# Case Study: A Three-Helix Minibinder on a Bacterial Single Cache Domain

The target is a single Cache domain-containing protein from Bacteria.

Target sequence: MSKIALRIIGLAAAMALSTTAFAQEVGTAAEAQALVKKAIAHYKAAGKDKACADFAGAGEYQFKDLYVFVQQLDGNMICHGKNPALNGKNLSGLKDSDGIAFVAQFIDLVKTKGSGWVDYKWVNAGTKKIEPKSSYVEKGDGETFIGAGIYKP

Starting minibinder: DRYRRRIERVYRRYRRRIRRLFEEQGEDPDDFLEQFDDAFEKYIERIDDEDTESAADNIILYLEIIFAILQSD

Predicted structure:
Amino acid sequence: MSKIALRIIGLAAAMALSTTAFAQEVGTAAEAQALVKKAIAHYKAAGKDKACADFAGAGEYQFKDLYVFVQQLDGNMICHGKNPALNGKNLSGLKDSDGIAFVAQFIDLVKTKGSGWVDYKWVNAGTKKIEPKSSYVEKGDGETFIGAGIYKP
Amino acid sequence: DRYRRRIERVYRRYRRRIRRLFEEQGEDPDDFLEQFDDAFEKYIERIDDEDTESAADNIILYLEIIFAILQSD
Repeated sequence: MSKIALRIIGLAAAMALSTTAFAQEVGTAAEAQALVKKAIAHYKAAGKDKACADFAGAGEYQFKDLYVFVQQLDGNMICHGKNPALNGKNLSGLKDSDGIAFVAQFIDLVKTKGSGWVDYKWVNAGTKKIEPKSSYVEKGDGETFIGAGIYKP
Repeated sequence: DRYRRRIERVYRRYRRRIRRLFEEQGEDPDDFLEQFDDAFEKYIERIDDEDTESAADNIILYLEIIFAILQSD
């Protein structure tokens, strides 16, 4: 059945791949969690400046629509993989459009359980829409945590 | 009262900037601006009850962040 589609006049499979590539650009919960764990190890091994540069660059820390952010437990953004304008800002009081204090929830979850998932609304730069998002956060060193989120359907 | 006028000025400024950004990209801003307006309306309703300086600052930060994300590559 799939081979029949490949036999259409021998046209390159690249055209078929181009239309389905957007369906593959959505990260999964498992991928986000794995990315956070990899980012934590990298941050500890390479240090802030190197790790933050890697998180913001094209490469293994920007996979599909996934990116990471590194925050202090006081709410200061250390580095945001997608939006460096957030770096250095204290986000502990930030709420989404539904009034969810999602940064405060990240901090509480990390302090009480070490890791977990938080649901909120966030702008998806790729779709240019405010969309439901769920982020996995996990305690890094004693004063930081790292997170990555997925946009929910 | 002073915080409310400040918030409204910042909101109107970012609304114009967002519209311009979409138009420069050849995109229709209307659906996003509807979400943006709705988000702002919900925020401003919460301020009315127990408004503080920090609540106003957080709304302005939220508006700044939305624009920064839309601007990102």

Every structure and every verdict on binding below was computed from a modelled interface; nothing was measured.

## The Lys128 edge and the Lys95–Gly99 loop

The first mutant carried E27I, in the loop after the binder's helix 1. It matched the reference (the best design so far, here the starting one) in silico, so the reference stayed. Glu27 had packed against target Lys128, whereas Ile27 made only slight contact. Losing a charge-compatible neighbor of that lysine seems to have mattered little, perhaps because the contact was peripheral.

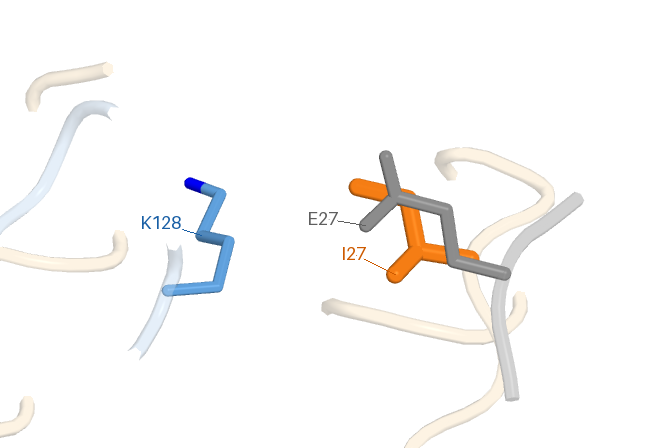
Close-up of E27I beside target Lys128, with the old side chain in gray, the new one in orange and the target's residues in blue. Dashes in these pictures mark polar contacts in a single prediction; the text goes by what most predictions agree on, which may be fewer bonds.

A second mutant combined Q35L/Y43R on helix 2 with N58I on helix 3. It underperformed the reference by a wide margin in silico and was dropped. In the reference, the Gln35 side chain hydrogen-bonded to the backbone of target Ile130, Tyr43 bonded to the backbone of Lys95 and packed along Lys95, Asp96 and Ser97, and Asn58 bonded to the backbone of Gly93. The mutant's modelled placement was too uncertain to read new contacts. One plausible factor is Arg43, which would bring positive charge toward Lys95, but the three edits were not separated.

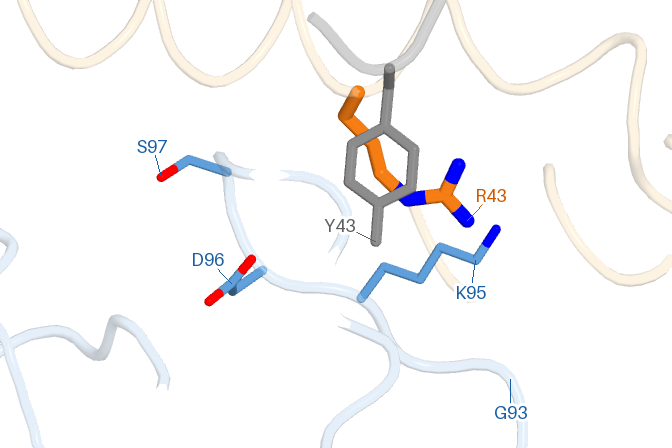
Close-up of Y43R, with target Gly93, Lys95, Asp96 and Ser97.

## The Leu86–Leu94–Trp122 patch

The next mutant joined F36M on helix 2 to E64D/I65R on helix 3. In silico it fell far short of the reference, which was kept. Met36 touched target Ile130 as lightly as Phe36 had, and Asp64 gained a salt bridge with Lys89. Arg65 still packed on Leu86, Leu94 and Trp122, and added Leu91. The contacts therefore do not account for the drop; a possible reason is the cost of placing a charge against a largely nonpolar patch.

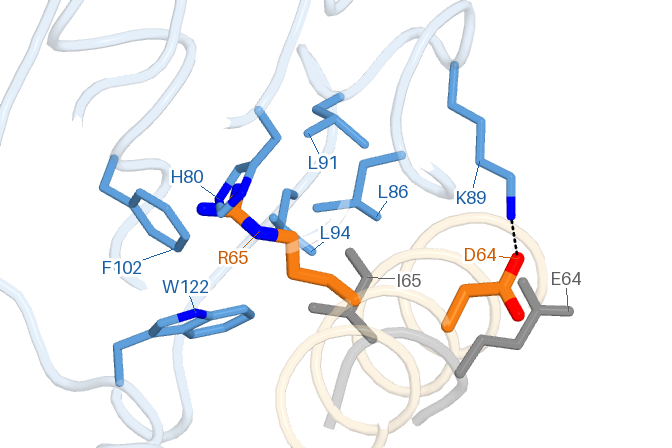
Close-up of I65R and E64D, with target residues including Leu86, Lys89, Leu91, Leu94 and Trp122.

L61I/Y62R/L70A, all on helix 3, came next. This mutant also underperformed heavily in silico, leaving the reference unchanged. Leu61 had packed on target Leu91 and Leu94, Tyr62 on Leu94, and Leu70 on Val123 and Lys128. No dependable placement emerged for the mutant, so its own contacts remain unknown. Alanine's small size may have left the Val123 side poorly covered, though any of the three edits could be responsible.

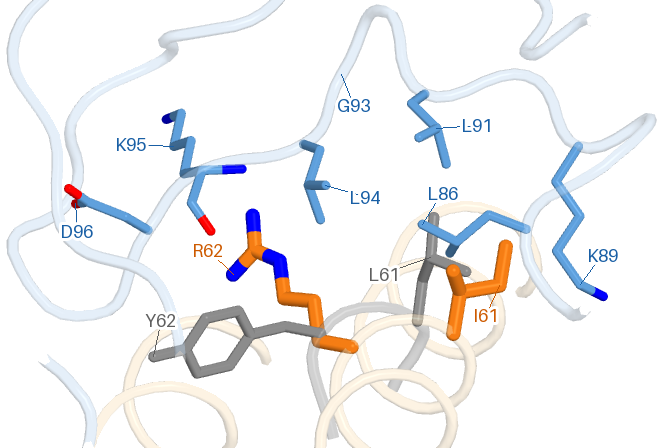
Close-up of Y62R and L61I, with target residues including Leu91, Gly93, Leu94 and Lys95.

R46F, on helix 2, was tested alone. Its predicted performance was level with the reference, which stayed in place. The Arg46 side chain had hydrogen-bonded to the backbone of target Ser97 and Asp98 while packing on Asp98 and Gly99. Phe46 gave up the bonds but kept the packing, and its broad ring may have offset their loss.

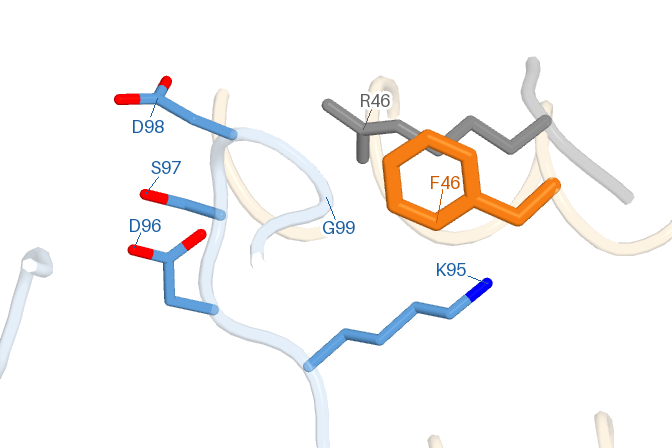
Close-up of R46F against the target loop from Lys95 to Gly99.

## The Asn83–Lys89 rim and Lys128

A68L changed a single residue on helix 3. It outperformed the reference in silico and became the new one. Ala68 had only brushed target Asn83 and Ala85; Leu68 packed on Ala85 and Lys89. The gain came even though Lys42 lost its salt bridge with Asp98 and Ile65 its packing on Leu94. Since this edit stood alone, the gain belongs to it, probably through the larger nonpolar surface.

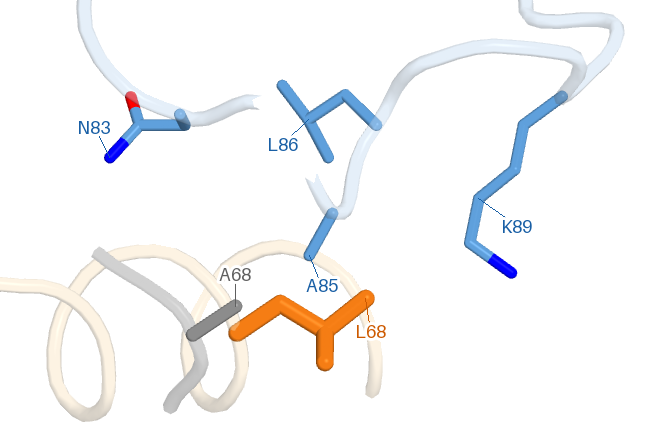
Close-up of A68L, with target Asn83, Ala85, Leu86 and Lys89.

Built on that design, F22V/Q25F on helix 1 and L70A on helix 3 made the next mutant. It was far weaker than the reference in silico and was not carried forward. Phe22 had packed on target Lys128, Gln25 had hydrogen-bonded to the same lysine, and Leu70 had packed on Val123. Again the mutant's placement was unreliable. Phenylalanine cannot supply glutamine's side-chain hydrogen bond, which may have contributed, but the edits were tested only together.

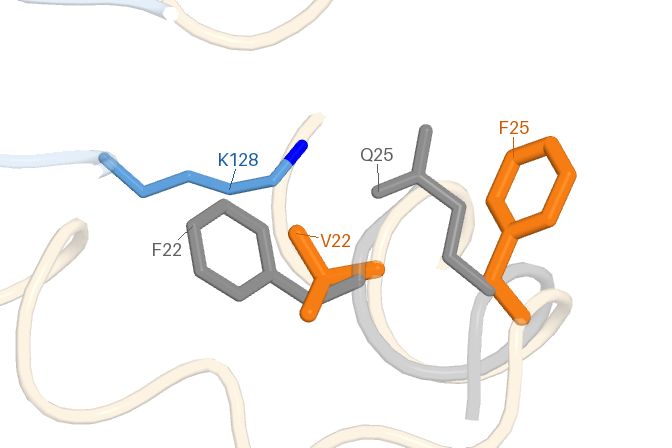
Close-up of Q25F and F22V near target Lys128, with the mutant laid onto the earlier design's pose.

S72A, toward the end of helix 3, was another single edit. In silico it neither outperformed nor underperformed the reference, which remained. Ser72 had hydrogen-bonded to target Asn83; Ala72 made only faint contact with Asn83 and Lys82. That bond probably added little to the prediction, perhaps because it joined two uncharged groups.

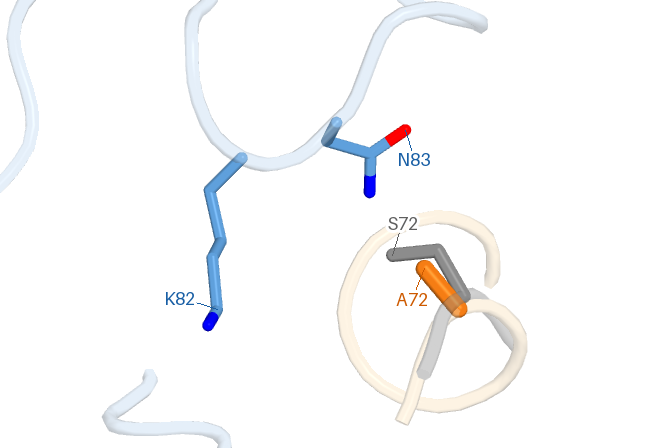
Close-up of S72A, with target Lys82 and Asn83.

## The Val123–Ile130 strands and the Ser97–Asp98 corner

F32L, on helix 2, was then tried alone. It underperformed by a large margin in silico, and the reference held. Phe32 had packed across target Val123, Lys128, Lys129 and Ile130, but Leu32 kept only Lys129. Arg46 also lost its contacts with Ser97, Asp98 and Gly99. A new salt bridge from Asp31 to Lys129 did not compensate. The smaller side chain, lacking an aromatic ring, probably covered these strands less well.

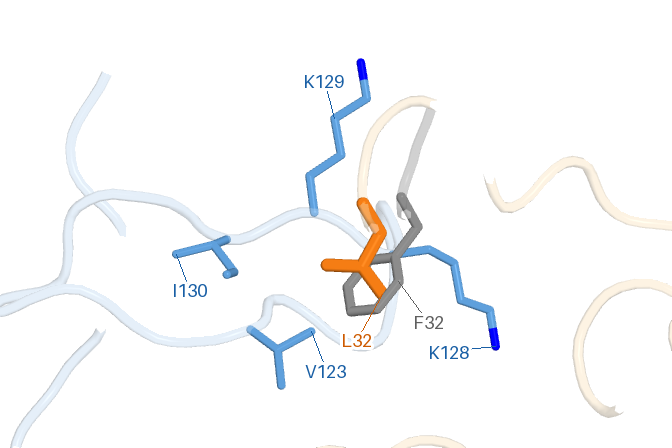
Close-up of F32L, with target Val123, Lys128, Lys129 and Ile130.

Y43L on helix 2 was paired with I69T/S72A on helix 3. The mutant drew even with the reference in silico and did not replace it. Tyr43 had packed on target Lys95 and Asp96, while Leu43 packed on Ser97. Thr69 kept Val123 but lost Asn83 and Trp122, and Ala72 packed on Asn83 without the former hydrogen bond. Lys42 regained its salt bridge with Asp98, an attraction of opposite charges that may have helped balance the losses.

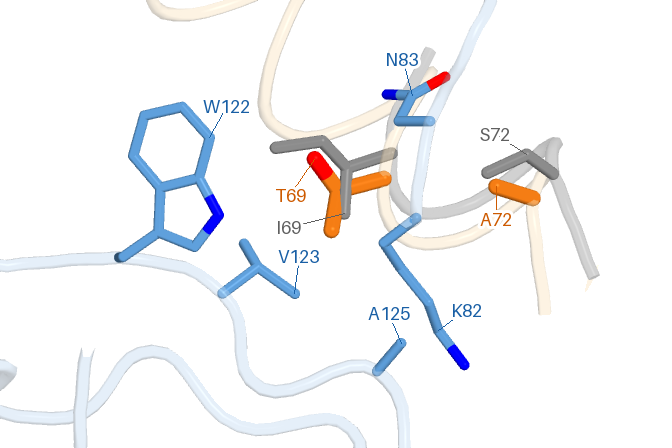
Close-up of I69T and S72A, with target residues including Asn83, Trp122 and Val123.

K42R on helix 2 was combined with I65V on helix 3 and D73S in the final loop. Together they outperformed the reference in silico, and all three were carried forward. Lys42 had merely sat near target Lys121, a like charge. Arg42 remained near it but formed a salt bridge with Asp98 and a hydrogen bond with Ser97. Val65 kept Leu86 and Trp122 and added Leu94; Ser73 packed on Ala125, where Asp73 had made no steady contact. The charge pairing at Asp98 is a likely contributor, not a proven one.

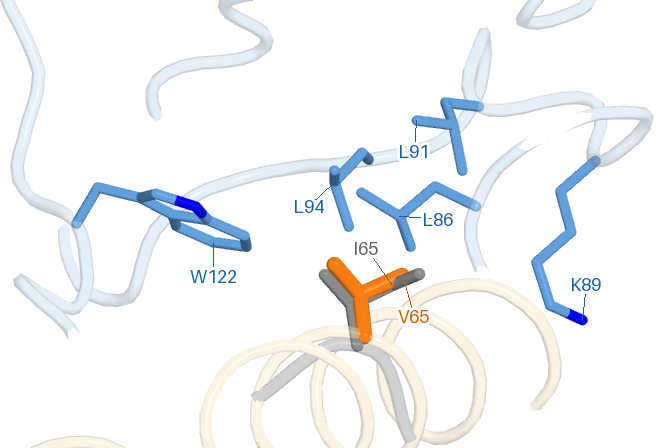
Close-up of I65V, with target Leu86, Lys89, Leu91, Leu94 and Trp122.

I7V on helix 1, F32L on helix 2 and S72A on helix 3 formed the next mutant. It underperformed in silico, so the reference was retained. Residue 7 had no steady target contact before or after. Leu32 packed on target Lys128, Lys129 and Ile130 but lost Val123, and Ala72 lost the hydrogen bond to Asn83. The reduced bulk at position 32 is the likeliest weakness, given how F32L had fared alone.

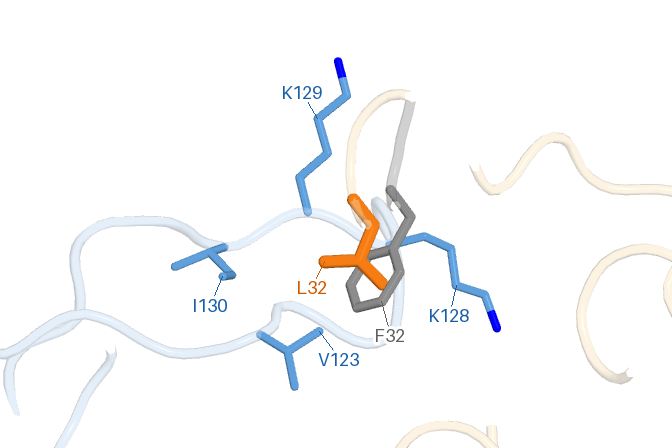
Close-up of F32L in the I7V/F32L/S72A mutant, with target Val123, Lys128, Lys129 and Ile130.

## Helix 3 across the nonpolar patch

R42K/V65I/L68A changed three positions already edited. The mutant fell below the reference in silico and was set aside. Lys42 only grazed target Ser97 and Asp98, losing the salt bridge. Ile65 packed on the same Leu86, Leu94 and Trp122 as Val65. Ala68 gave up Ala85, Leu86 and Lys89 for a faint touch on Asn83. Alanine's smaller surface fits the drop, but the loss at position 42 could matter equally.

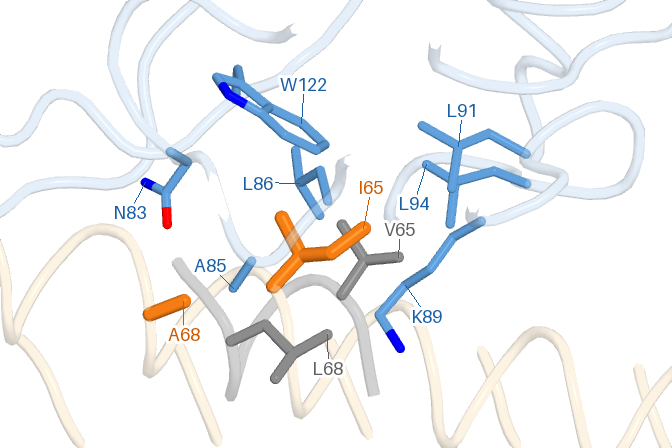
Close-up of V65I and L68A, with target residues including Ala85, Leu86, Lys89, Leu94 and Trp122.

F32L was next tested alone in the current reference. It underperformed in silico, and Phe32 stayed. Here Leu32 packed on all of Phe32's partners, target Val123, Lys128 and Ile130, and on Lys129 too, so its own contacts do not explain the result. Elsewhere, Gln25 lost its hydrogen bond to Lys128 and Arg42 its bond to Ser97. Loss of the aromatic ring remains a reasonable inference.

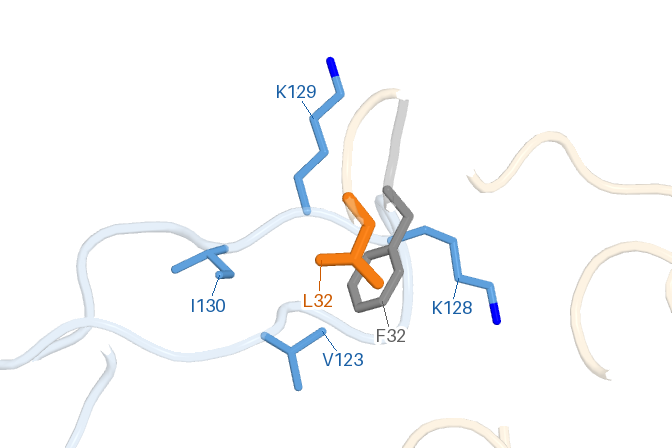
Close-up of F32L alone in the later design, with target Val123, Lys128, Lys129 and Ile130.

L68K placed a charge on helix 3. It performed on a par with the reference in silico, and Leu68 was kept. Both side chains packed on target Ala85, Leu86 and Lys89. Lysine's long hydrocarbon portion may have preserved enough nonpolar contact despite the like charge of Lys89.

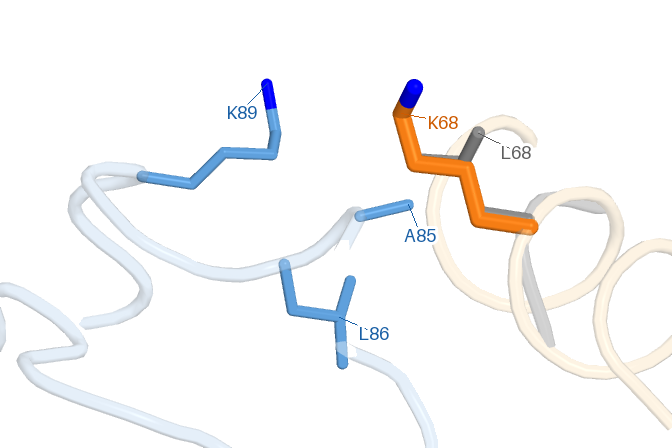
Close-up of L68K, with target Ala85, Leu86 and Lys89.

Q35Y on helix 2 accompanied L61Y/Y62W on helix 3. This mutant trailed the reference badly in silico and was rejected. Tyr35 still packed on target Ile130 but lost the hydrogen bond to its backbone. Tyr61 lost Leu91 and only skimmed Leu94, while Trp62 exchanged packing on Asp96 and Trp122 for faint contacts along Leu94 to Ser97. The added bulk may have fitted poorly, though no single edit can be blamed.

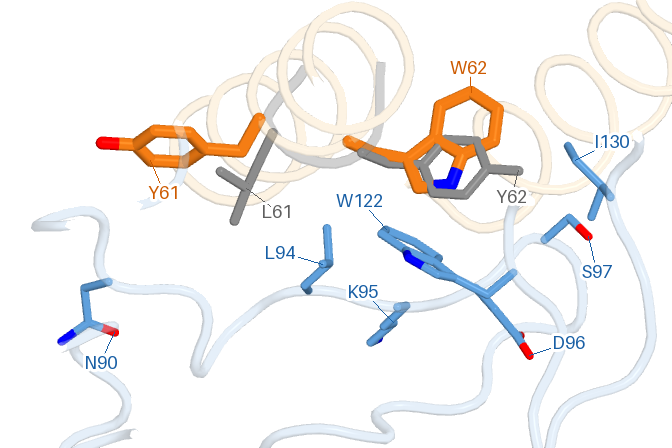
Close-up of Y62W and L61Y, with target residues including Leu94, Lys95, Asp96, Ser97 and Trp122.

## From Lys128 to the Asn83–Trp122 pocket

Q25L on helix 1, F36H on helix 2 and I69M on helix 3 were tested together. The mutant underperformed severely in silico, and the reference stood. Leu25 lost the hydrogen bond to target Lys128 and barely met it. His36 packed on Ile130, which Phe36 had only touched. Met69 exchanged Asn83 for His80 and Lys82 while keeping Trp122 and Val123. The clearest loss was polar: leucine cannot make glutamine's side-chain hydrogen bond.

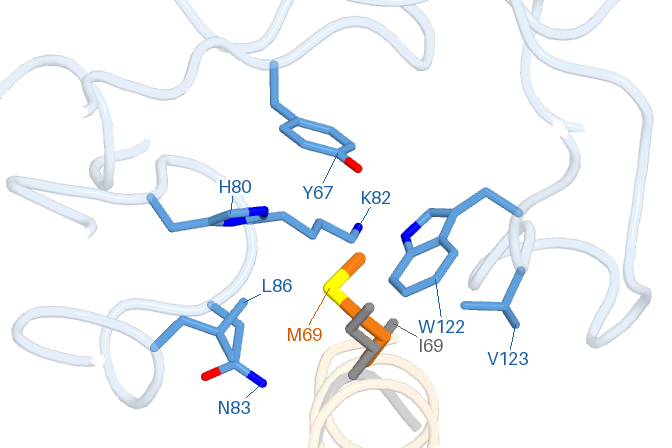
Close-up of I69M, with target residues including His80, Lys82, Asn83, Trp122 and Val123.

E27Q in the loop joined N58D/L61A on helix 3. It came out below the reference in silico and was discarded. Gln27 touched target Lys128 as lightly as Glu27 had, and Asp58 still packed on Gly93. Ala61 lost Leu91 and scarcely reached Leu94, so its small size is a plausible cause, though not an isolated one.

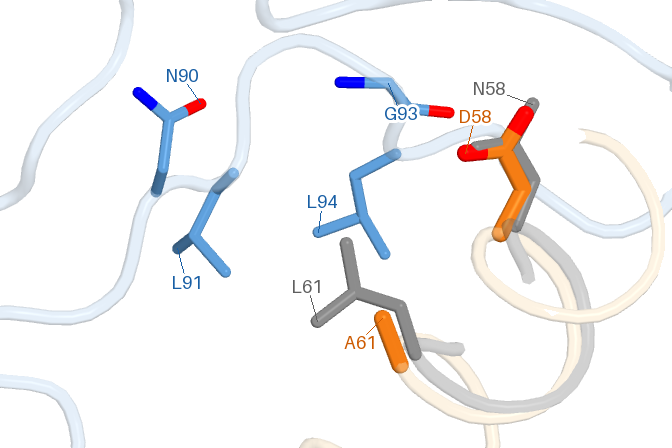
Close-up of L61A and N58D, with target Asn90, Leu91, Gly93 and Leu94.

N58E/Y62F/I69D altered three positions on helix 3. The combination outperformed the reference in silico and replaced it. Asn58 had packed on target Gly93; Glu58 packed on Lys95 and formed a salt bridge with it. Phe62 kept Asp96 and Trp122 and added Ser97. Asp69 hydrogen-bonded to Asn83 and Trp122 while still packing on Val123. Opposite charges at Glu58 and Lys95 offer a sensible partial explanation, but credit cannot be divided among the edits.

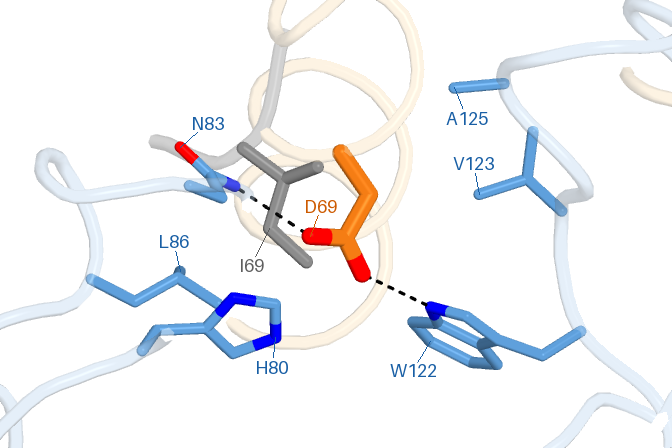
Close-up of I69D, with target residues including Asn83, Trp122 and Val123.

## The completed interface

That last mutant was the best design overall, predicted to be far better than the start. It carried K42R/N58E/Y62F/I65V/A68L/I69D/D73S.

Final minibinder: DRYRRRIERVYRRYRRRIRRLFEEQGEDPDDFLEQFDDAFERYIERIDDEDTESAADEIILFLEVIFLDLQSS

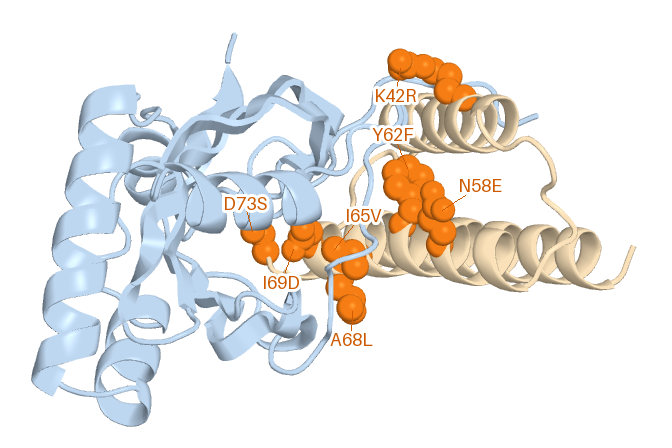
The whole final complex, with the target in pale blue, the binder in pale orange and the side chains that differ from the start as orange spheres.

## What this target wants from a binder

The predictions favor a large aromatic at position 32, over target Val123 and Lys128–Ile130; leucine underperformed there every time, twice as the only edit. They also favor a side chain longer than alanine at 68, beside Ala85 and Leu86: leucine helped alone, and lysine held level.

Other lessons are tentative because edits came together. Arginine at 42 suits Asp98, and glutamate at 58 suits Lys95, where shorter aspartate made no salt bridge. Leucine at 61, a phenylalanine at 62 and a small nonpolar residue at 65 suit the Leu91–Leu94–Trp122 region. Position 69 accepted threonine and aspartate in mutants that held level or gained, so it need not be nonpolar. Retaining Gln25, Gln35 and Leu70 is prudent, since every mutant that changed them did far worse.

Positions 27, 46 and 72 tolerated single substitutions. The combinations to treat warily put arginine at 43, 62 or 65, shrink Leu61 or Leu70, or remove glutamine's hydrogen bonds near Lys128 and Ile130.